The target is an N-acetyltransferase from a Gammaproteobacteria bacterium: MSEAKSESMLALQPVLSGSLVRIEPMRADDHDALFAVARDPLIWEQHPAHDRWQPAVFRKLFDEGLASGGGLTVRDATSGEVIGSSRYYEFRPDKRDISIGYTFLARRCWGSTYNHELKRLMLDHAFGFVDRVWFHIGIHNLRSRRAIVKVGGRLSHEVLDDPDRNGVSMAYYYIDRPAAQR

The starting design is a 64-residue helical minibinder: MTEREEIRELARALLEAMGIPVRSDEEADRFAERIARRYGLTGEILISQLKPNLALQRYLARRR

Co-folded model of the target and the binder:
């Protein structure tokens, strides 16, 4: 129990807590709770993968997240309700960077500071071991692009029909580790 | 190598990268079982999850 009381045994699947959200490692039994959020088509409206609300498509997304080693379940800190997911991916030790993405939140959390706190918690954790965090956002996902700028994201470049992103046109945003944390 | 043996070897490597000596196969198996139970993982999914976390822990160990 004492060693199991550490917040997380795997650094890419931390337990992170704030006043609005609690972030936990994704578990195999989280599928139904996450799908209850993800089945809302409006969550995916601006996302390049518009069909993630469909059961078979979401099952695949969930299984990939579960197997990725960086998949996270996001809960409302007050109610404990599952409100979404996010993921660390593409850790590059030679570049000292990592990516954050695959993020969705229940629509009741939009237009508030939930996403800001979610990103801050994940960024602060990642900056313990990398110097830069990347975000890959579909060029037409204006909501997500606006949201990342609000948390300090800077646009690096865009790639139309990006071969590294399955032909999806992507905007590449980054946030560098603050000098005070170096 | 069987699936069980691969999981054991990944768990062993992960503990060693974290600086925790592994004295027996049973210690590696017990660690793998704790992870499997905590995250509800088995088989190939557990293997897939352990690999990227091992890469991170080796990176951290080199920085020490």
């Amino acid at each position: 129990m004492s060693e199991a009381k550490s917040e997380s045994m795997l650094a890419l699947q931390p337990v992170l807590s704030g006043s609005l959200v609690r972030i936990e490692p994704m578990r195999a039994d989280d599928h139904d709770a996450l799908f209850a959020v993800a089945r809302d088509p409006l969550i995916w409206e601006q996302h390049p993968a518009h069909d993630r609300w469909q059961p078979a498509v979401f099952r695949k997304l969930f299984d990939e997240g579960l197997a990725s080693g960086g998949g996270l379940t996001v809960r409302d800190a007050t109610s404990g309700e599952v409100i979404g997911s996010s993921r660390y991916y593409e850790f590059r030790p030679d570049k000292r960077d990592i990516s954050i993405g695959y993020t969705f939140l229940a629509r009741r959390c939009w237009g508030s500071t939930y996403n800001h706190e979610l990103k801050r918690l994940m960024l602060d954790h990642a900056f313990g071991f990398v110097d830069r965090v990347w975000f890959h956002i579909g060029i037409h996902n204006l909501r997500s692009r606006r949201a990342i700028v609000k948390v300090g994201g800077r646009l690096s470049h865009e790639v139309l029909d990006d071969p590294d992103r399955n032909g999806v046109s992507m905007a590449y945003y980054y946030i560098d580790r603050p000098a005070a944390q170096r | 190598m069987t699936e069980r043996e691969e999981i054991r070897e990944l768990a062993r490597a992960l503990l060693e990268a974290m600086g925790i000596p592994v004295r027996s196969d049973e210690e590696a198996d017990r660690f793998a079982e704790r992870i499997a139970r905590r995250y509800g993982l088995t088989g190939e999914i557990l293997i897939s999850q352990l690999k990227p976390n091992l890469a991170l822990q080796r990176y951290l160990a080199r920085r020490r």

The site on the target includes a loop from Met9 to Gln13, the stretch from Pro25 to Ala28, a helix carrying Leu66 to Ser68 with Gly69 just beyond, and a patch around Phe91, Pro93, Arg96 and Phe129. Nothing here is measured: the structures are computed, and each effect comes from comparing predicted interfaces. Every mutation is in the binder, and each variant is compared with its parent, the best design up to that point.

## Positions 49 and 63

What does Q49E+R63A do to helix 3? Predicted affinity decreases sharply, and no reliable complex emerges. In the parent, Gln49 hydrogen-bonds to target Gln13, and Arg63 to the backbone of target Phe129. Glutamate adds a charge and alanine removes a long polar side chain, but their effects cannot be separated.

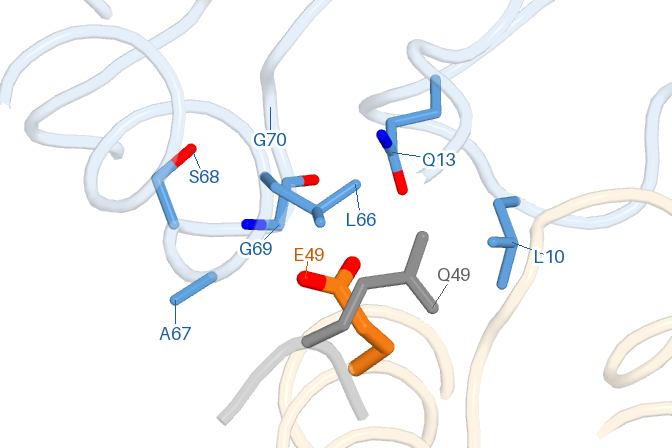
Q49E near target Gln13 and Gly69, with the old side chain gray, the new one orange and target residues blue. Dashes in these pictures mark polar contacts in a single prediction; a bond that most other predictions lack is treated as absent in the text.

## Position 53

How much does the extra methylene of N53Q matter? The variant is predicted to bind far more weakly, with no dependable pose. Asn53 lies against target Leu10 and Leu12 and hydrogen-bonds to the backbone of Leu12 and Gly69. A longer side chain probably carries the amide past those partners.

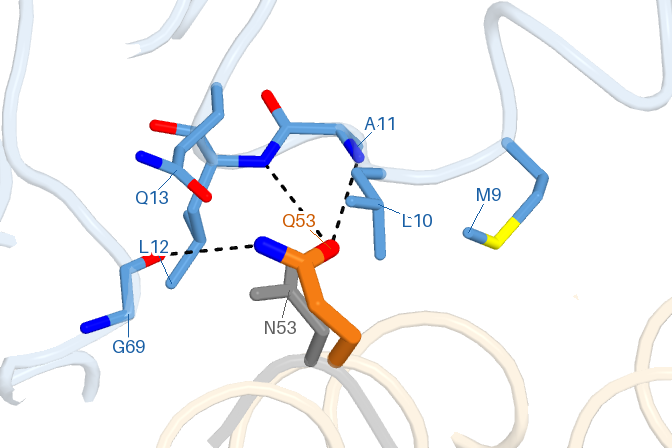
N53Q beside target Leu10, Leu12 and Gly69.

## Positions 14 and 56

What happens with L14D+L56I? The calculation strongly disfavors the pair and cannot place it with confidence. Leu14, in helix 1, only grazes target Leu10, whereas Leu56 nestles among target Ala11, Leu12, Phe91 and Phe129. Isoleucine's branching may fit poorly there, though aspartate could also unsettle helix 1.

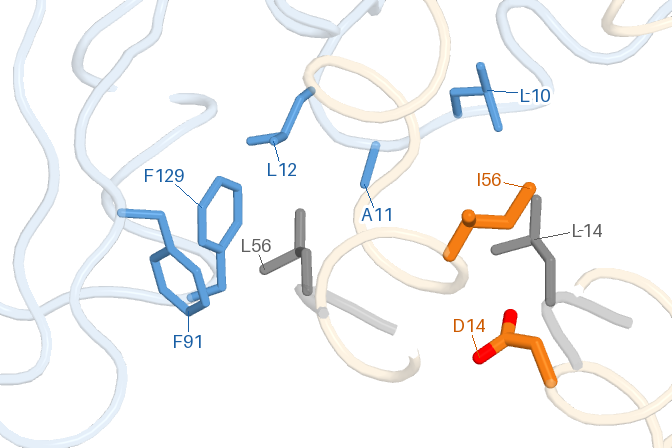
L14D+L56I laid onto the parent's pose, with target Leu10, Leu12, Phe91 and Phe129.

## Position 39

How does helix 2 respond to Y39L? It is predicted to boost binding, and the variant becomes the parent. Leucine keeps tyrosine's contact with target Pro25 and the backbone hydrogen bond to target Ala28, but no longer reaches Leu10. Gln49 also stops packing against target Gln13. The ring seems dispensable, although these contacts do not explain the gain.

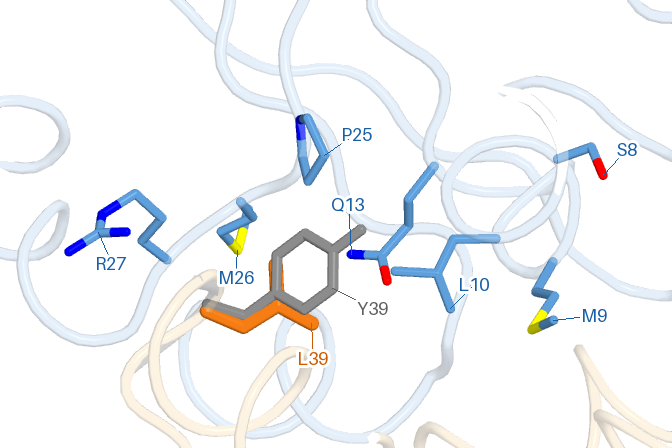
Y39L near target Leu10 and Pro25.

## Positions 15 and 31

What follows from L15Q+F31Q, in helices 1 and 2? This variant underperforms badly in silico, yielding no trustworthy pose. Leu15 rests on target Met1 and Met9, and Phe31 on target Ser6 and Met9. Glutamines offer less nonpolar surface to the methionines and may also weaken the binder's core.

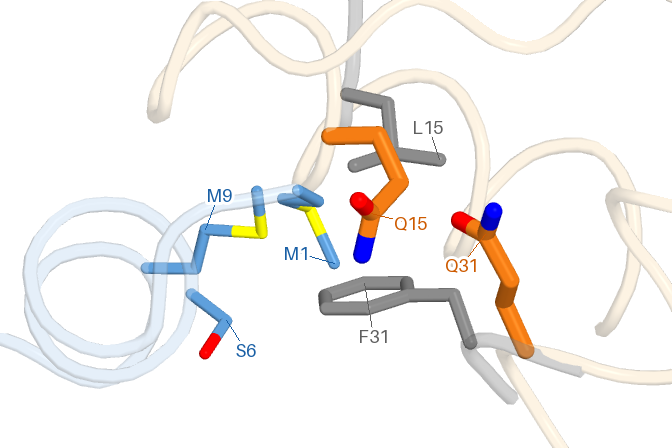
L15Q+F31Q laid onto the parent's pose, with target Met1, Ser6 and Met9.

## Position 49

What about Q49V? Predicted affinity increases, so valine is carried forward. Glutamine's hydrogen bond to target Gln13 goes, while valine keeps the contact with Gly69 and adds Ala67. Ser48 gains a hydrogen bond to the backbone of target Ala67, and contacts around target Met9 reshuffle. A compact nonpolar group apparently suits this spot better than an amide.

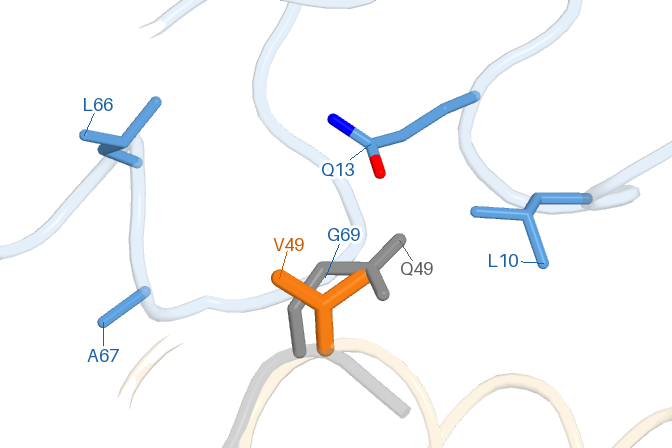
Q49V among target Gln13, Ala67 and Gly69.

## An aromatic at 53

How does N53Y fare? It is predicted to diminish binding greatly, leaving the pose uncertain. The parent's Asn53 hydrogen-bonds to the backbone of target Ala11, Leu12 and Gly69. As with glutamine, a larger residue probably cannot reproduce that close fit.

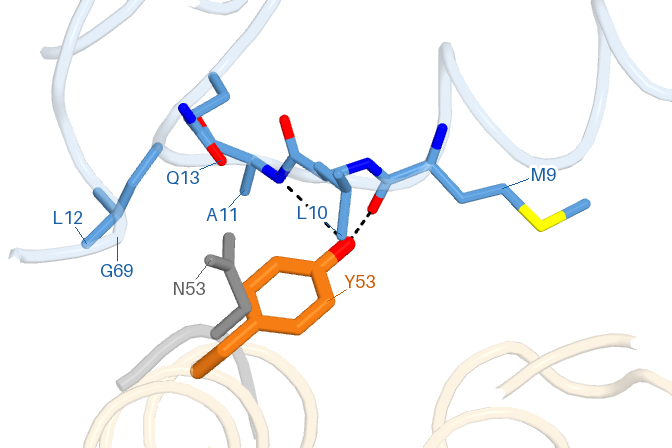
N53Y beside target Ala11, Leu12 and Gly69.

## Position 52

Within helix 3, what does P52A change? The variant is predicted to bind more weakly. Proline and alanine both just brush target Leu12, Ser68 and Gly69, so direct contacts explain little. Ser48 loses its hydrogen bond to target Ala67, hinting that proline shapes the helix in a useful way.

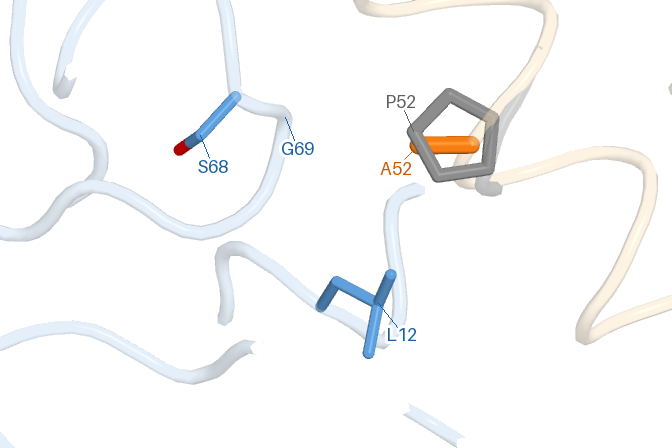
P52A near target Leu12, Ser68 and Gly69.

## Positions 14 and 37

Where does L14Q+R37M leave us? Predicted affinity is essentially unchanged, and the parent stays. Position 14 trades a faint contact with target Leu10 for one with Met9, while position 37 still skims target Arg27. Both seem peripheral, although Ile45 and Ser48 lose some packing on target Leu66 and Ala67.

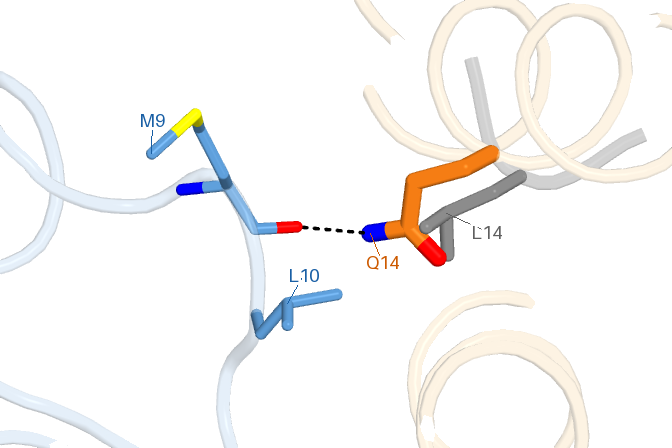
L14Q near target Met9 and Leu10.

## Positions 56 and 57

What is the effect of L56M+Q57Y? The pair is disfavored by the calculation. Met56 keeps leucine's contacts with target Leu12, Phe91 and Phe129 but loses Ala11. Tyr57 packs against that alanine and hydrogen-bonds to its backbone, where glutamine hardly reached. Flexible methionine may fit less snugly, but neither mutation is tested alone.

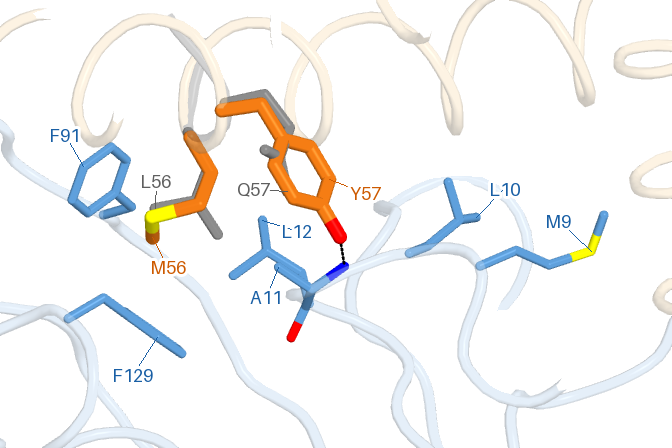
L56M+Q57Y with target Ala11, Leu12, Phe91 and Phe129.

## Position 63

Near the binder's C-terminus, what does R63W do? Predicted affinity decreases. Arg63 sits close to the like charges of target Arg96 and Arg177, yet hydrogen-bonds to the backbone of Phe129. Tryptophan finds no stable contact, and Tyr59 loses its hold on target Phe129 too. Those interactions seem to outweigh any repulsion.

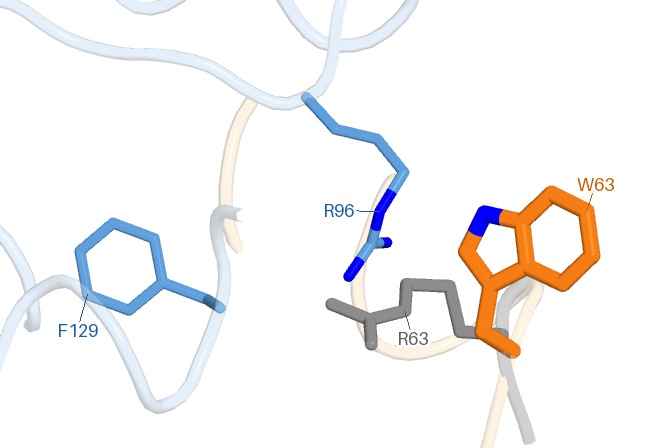
R63W near target Arg96 and Phe129.

## Positions 59 and 62

How does Y59L+R62Y compare with the parent? It is predicted to bind much more weakly. Leu59 still meets target Phe91 and Pro93, but lacks tyrosine's packing and backbone hydrogen bond with Phe129. Arg63 loses its bond to that target residue as well. Tyr62 makes no lasting contact, where arginine only grazed target Pro93.

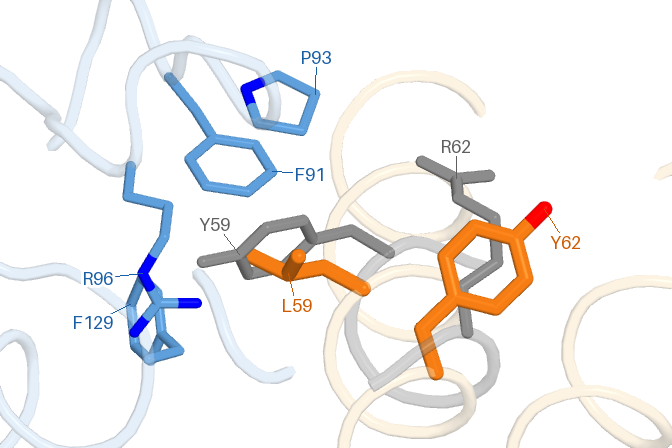
Y59L+R62Y with target Phe91, Pro93 and Phe129.

## Valine at 59

And Y59V on its own? The calculation disfavors it heavily. Valine also retains target Phe91 and Pro93 while losing Phe129. With position 62 untouched, this shows that replacing the tyrosine is enough for a large predicted loss.

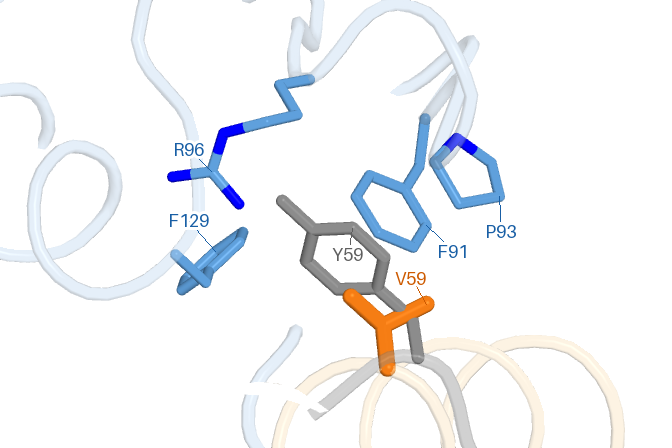
Y59V with target Phe91, Pro93 and Phe129.

## Positions 57 and 60

What comes of Q57E+L60T? Predicted affinity falls steeply, and no convincing pose is found. Gln57 makes only slight contact with target Ala11, while Leu60 leans on target Phe129. Smaller, more polar threonine may cover that ring poorly, though the new charge could contribute.

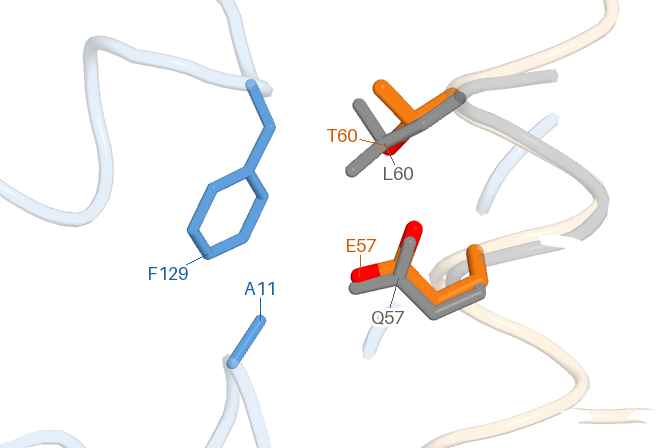
Q57E+L60T laid onto the parent's pose, with target Ala11 and Phe129.

## Serine at 52

What if the mutation is P52S? It underperforms by a wide margin in silico. Serine gains a hydrogen bond to the backbone of target Ser68, which proline only brushed, but Asn53 stops packing on target Leu12. Together with alanine, this suggests that proline helps position its neighbors.

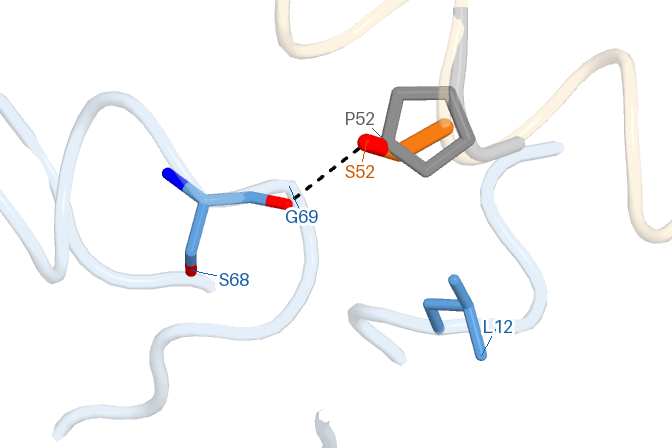
P52S near target Leu12, Ser68 and Gly69.

## Asparagine at 59

How does the polar substitution Y59N behave? It is predicted to diminish binding severely. Asparagine touches target Phe91 and Pro93 but, like leucine and valine, misses Phe129. Polarity alone evidently cannot replace the reach of tyrosine's ring and hydroxyl.

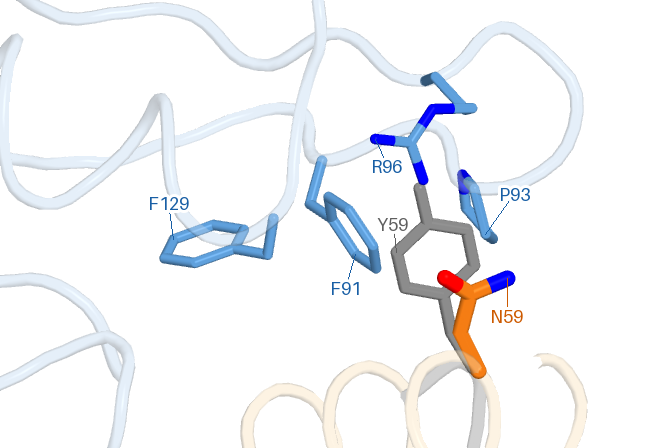
Y59N with target Phe91, Pro93 and Phe129.

## Positions 45 and 48

What does I45Q+S48G do early in helix 3? The variant is predicted to bind more tightly and becomes the parent. Gln45 lies on target Leu66 and Ala67, as isoleucine did. Gly48 gives up serine's packing and hydrogen bond with target Ala67, only skimming that region. Elsewhere, Tyr59 gains contact with target Arg96 and Leu39 leaves Pro25. The contacts offer no clear explanation, and neither mutation can take sole credit.

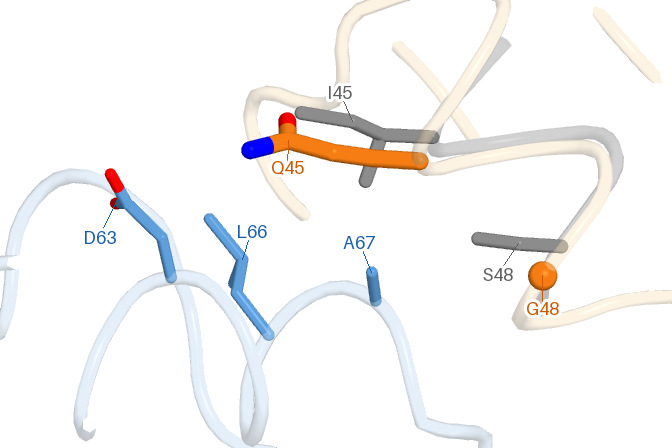
I45Q+S48G beside target Asp63, Leu66 and Ala67.

## Aspartate at 49

What does V49D bring? It underperforms in silico. Valine packs against target Leu10, Ala67 and Gly69, whereas aspartate keeps only Gly69. A carboxylate is probably a poor match for this largely nonpolar surface.

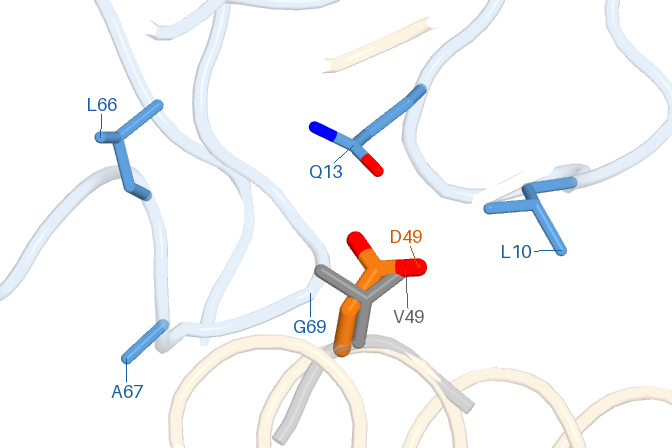
V49D among target Leu10, Ala67 and Gly69.

## What the target wants

The best design carries Y39L+I45Q+S48G+Q49V, has a confidently modelled interface, and is predicted to bind far more tightly than the start: MTEREEIRELARALLEAMGIPVRSDEEADRFAERIARRLGLTGEQLIGVLKPNLALQRYLARRR

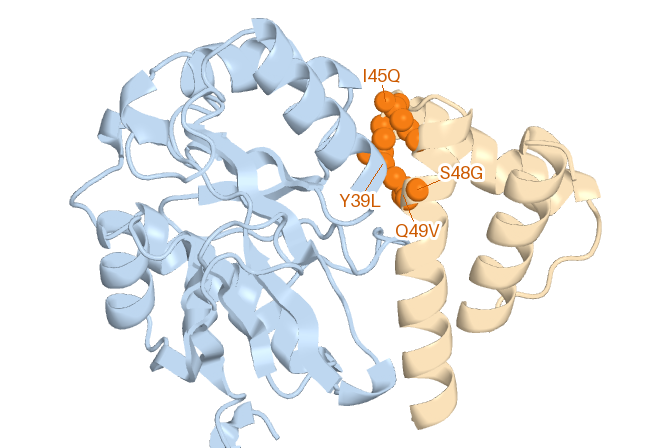
The final complex, with the target pale blue, the binder pale orange and side chains that differ from the start as orange spheres.

The predictions favor an interface carried mainly by the binder's helix 3. Asn53 supplies a short amide for the backbone of target Ala11, Leu12 and Gly69. Tyr59 supplies a ring and hydroxyl that reach target Phe129, with Arg63 bonding alongside despite the nearby positive charges. Position 49 does best with compact, nonpolar valine, and position 52 with proline.

The calculation also prefers leucine to tyrosine at 39, and Gln45 with Gly48 as a pair. Nonpolar residues at 15, 31, 56 and 60 look worth keeping, although that evidence comes only from double mutations. Positions 14 and 37 tolerate glutamine and methionine together.

The predictions argue against enlarging residue 53, shortening residue 59, putting an acid at 49 or tryptophan at 63, and trading Pro52 away, even for a new hydrogen bond.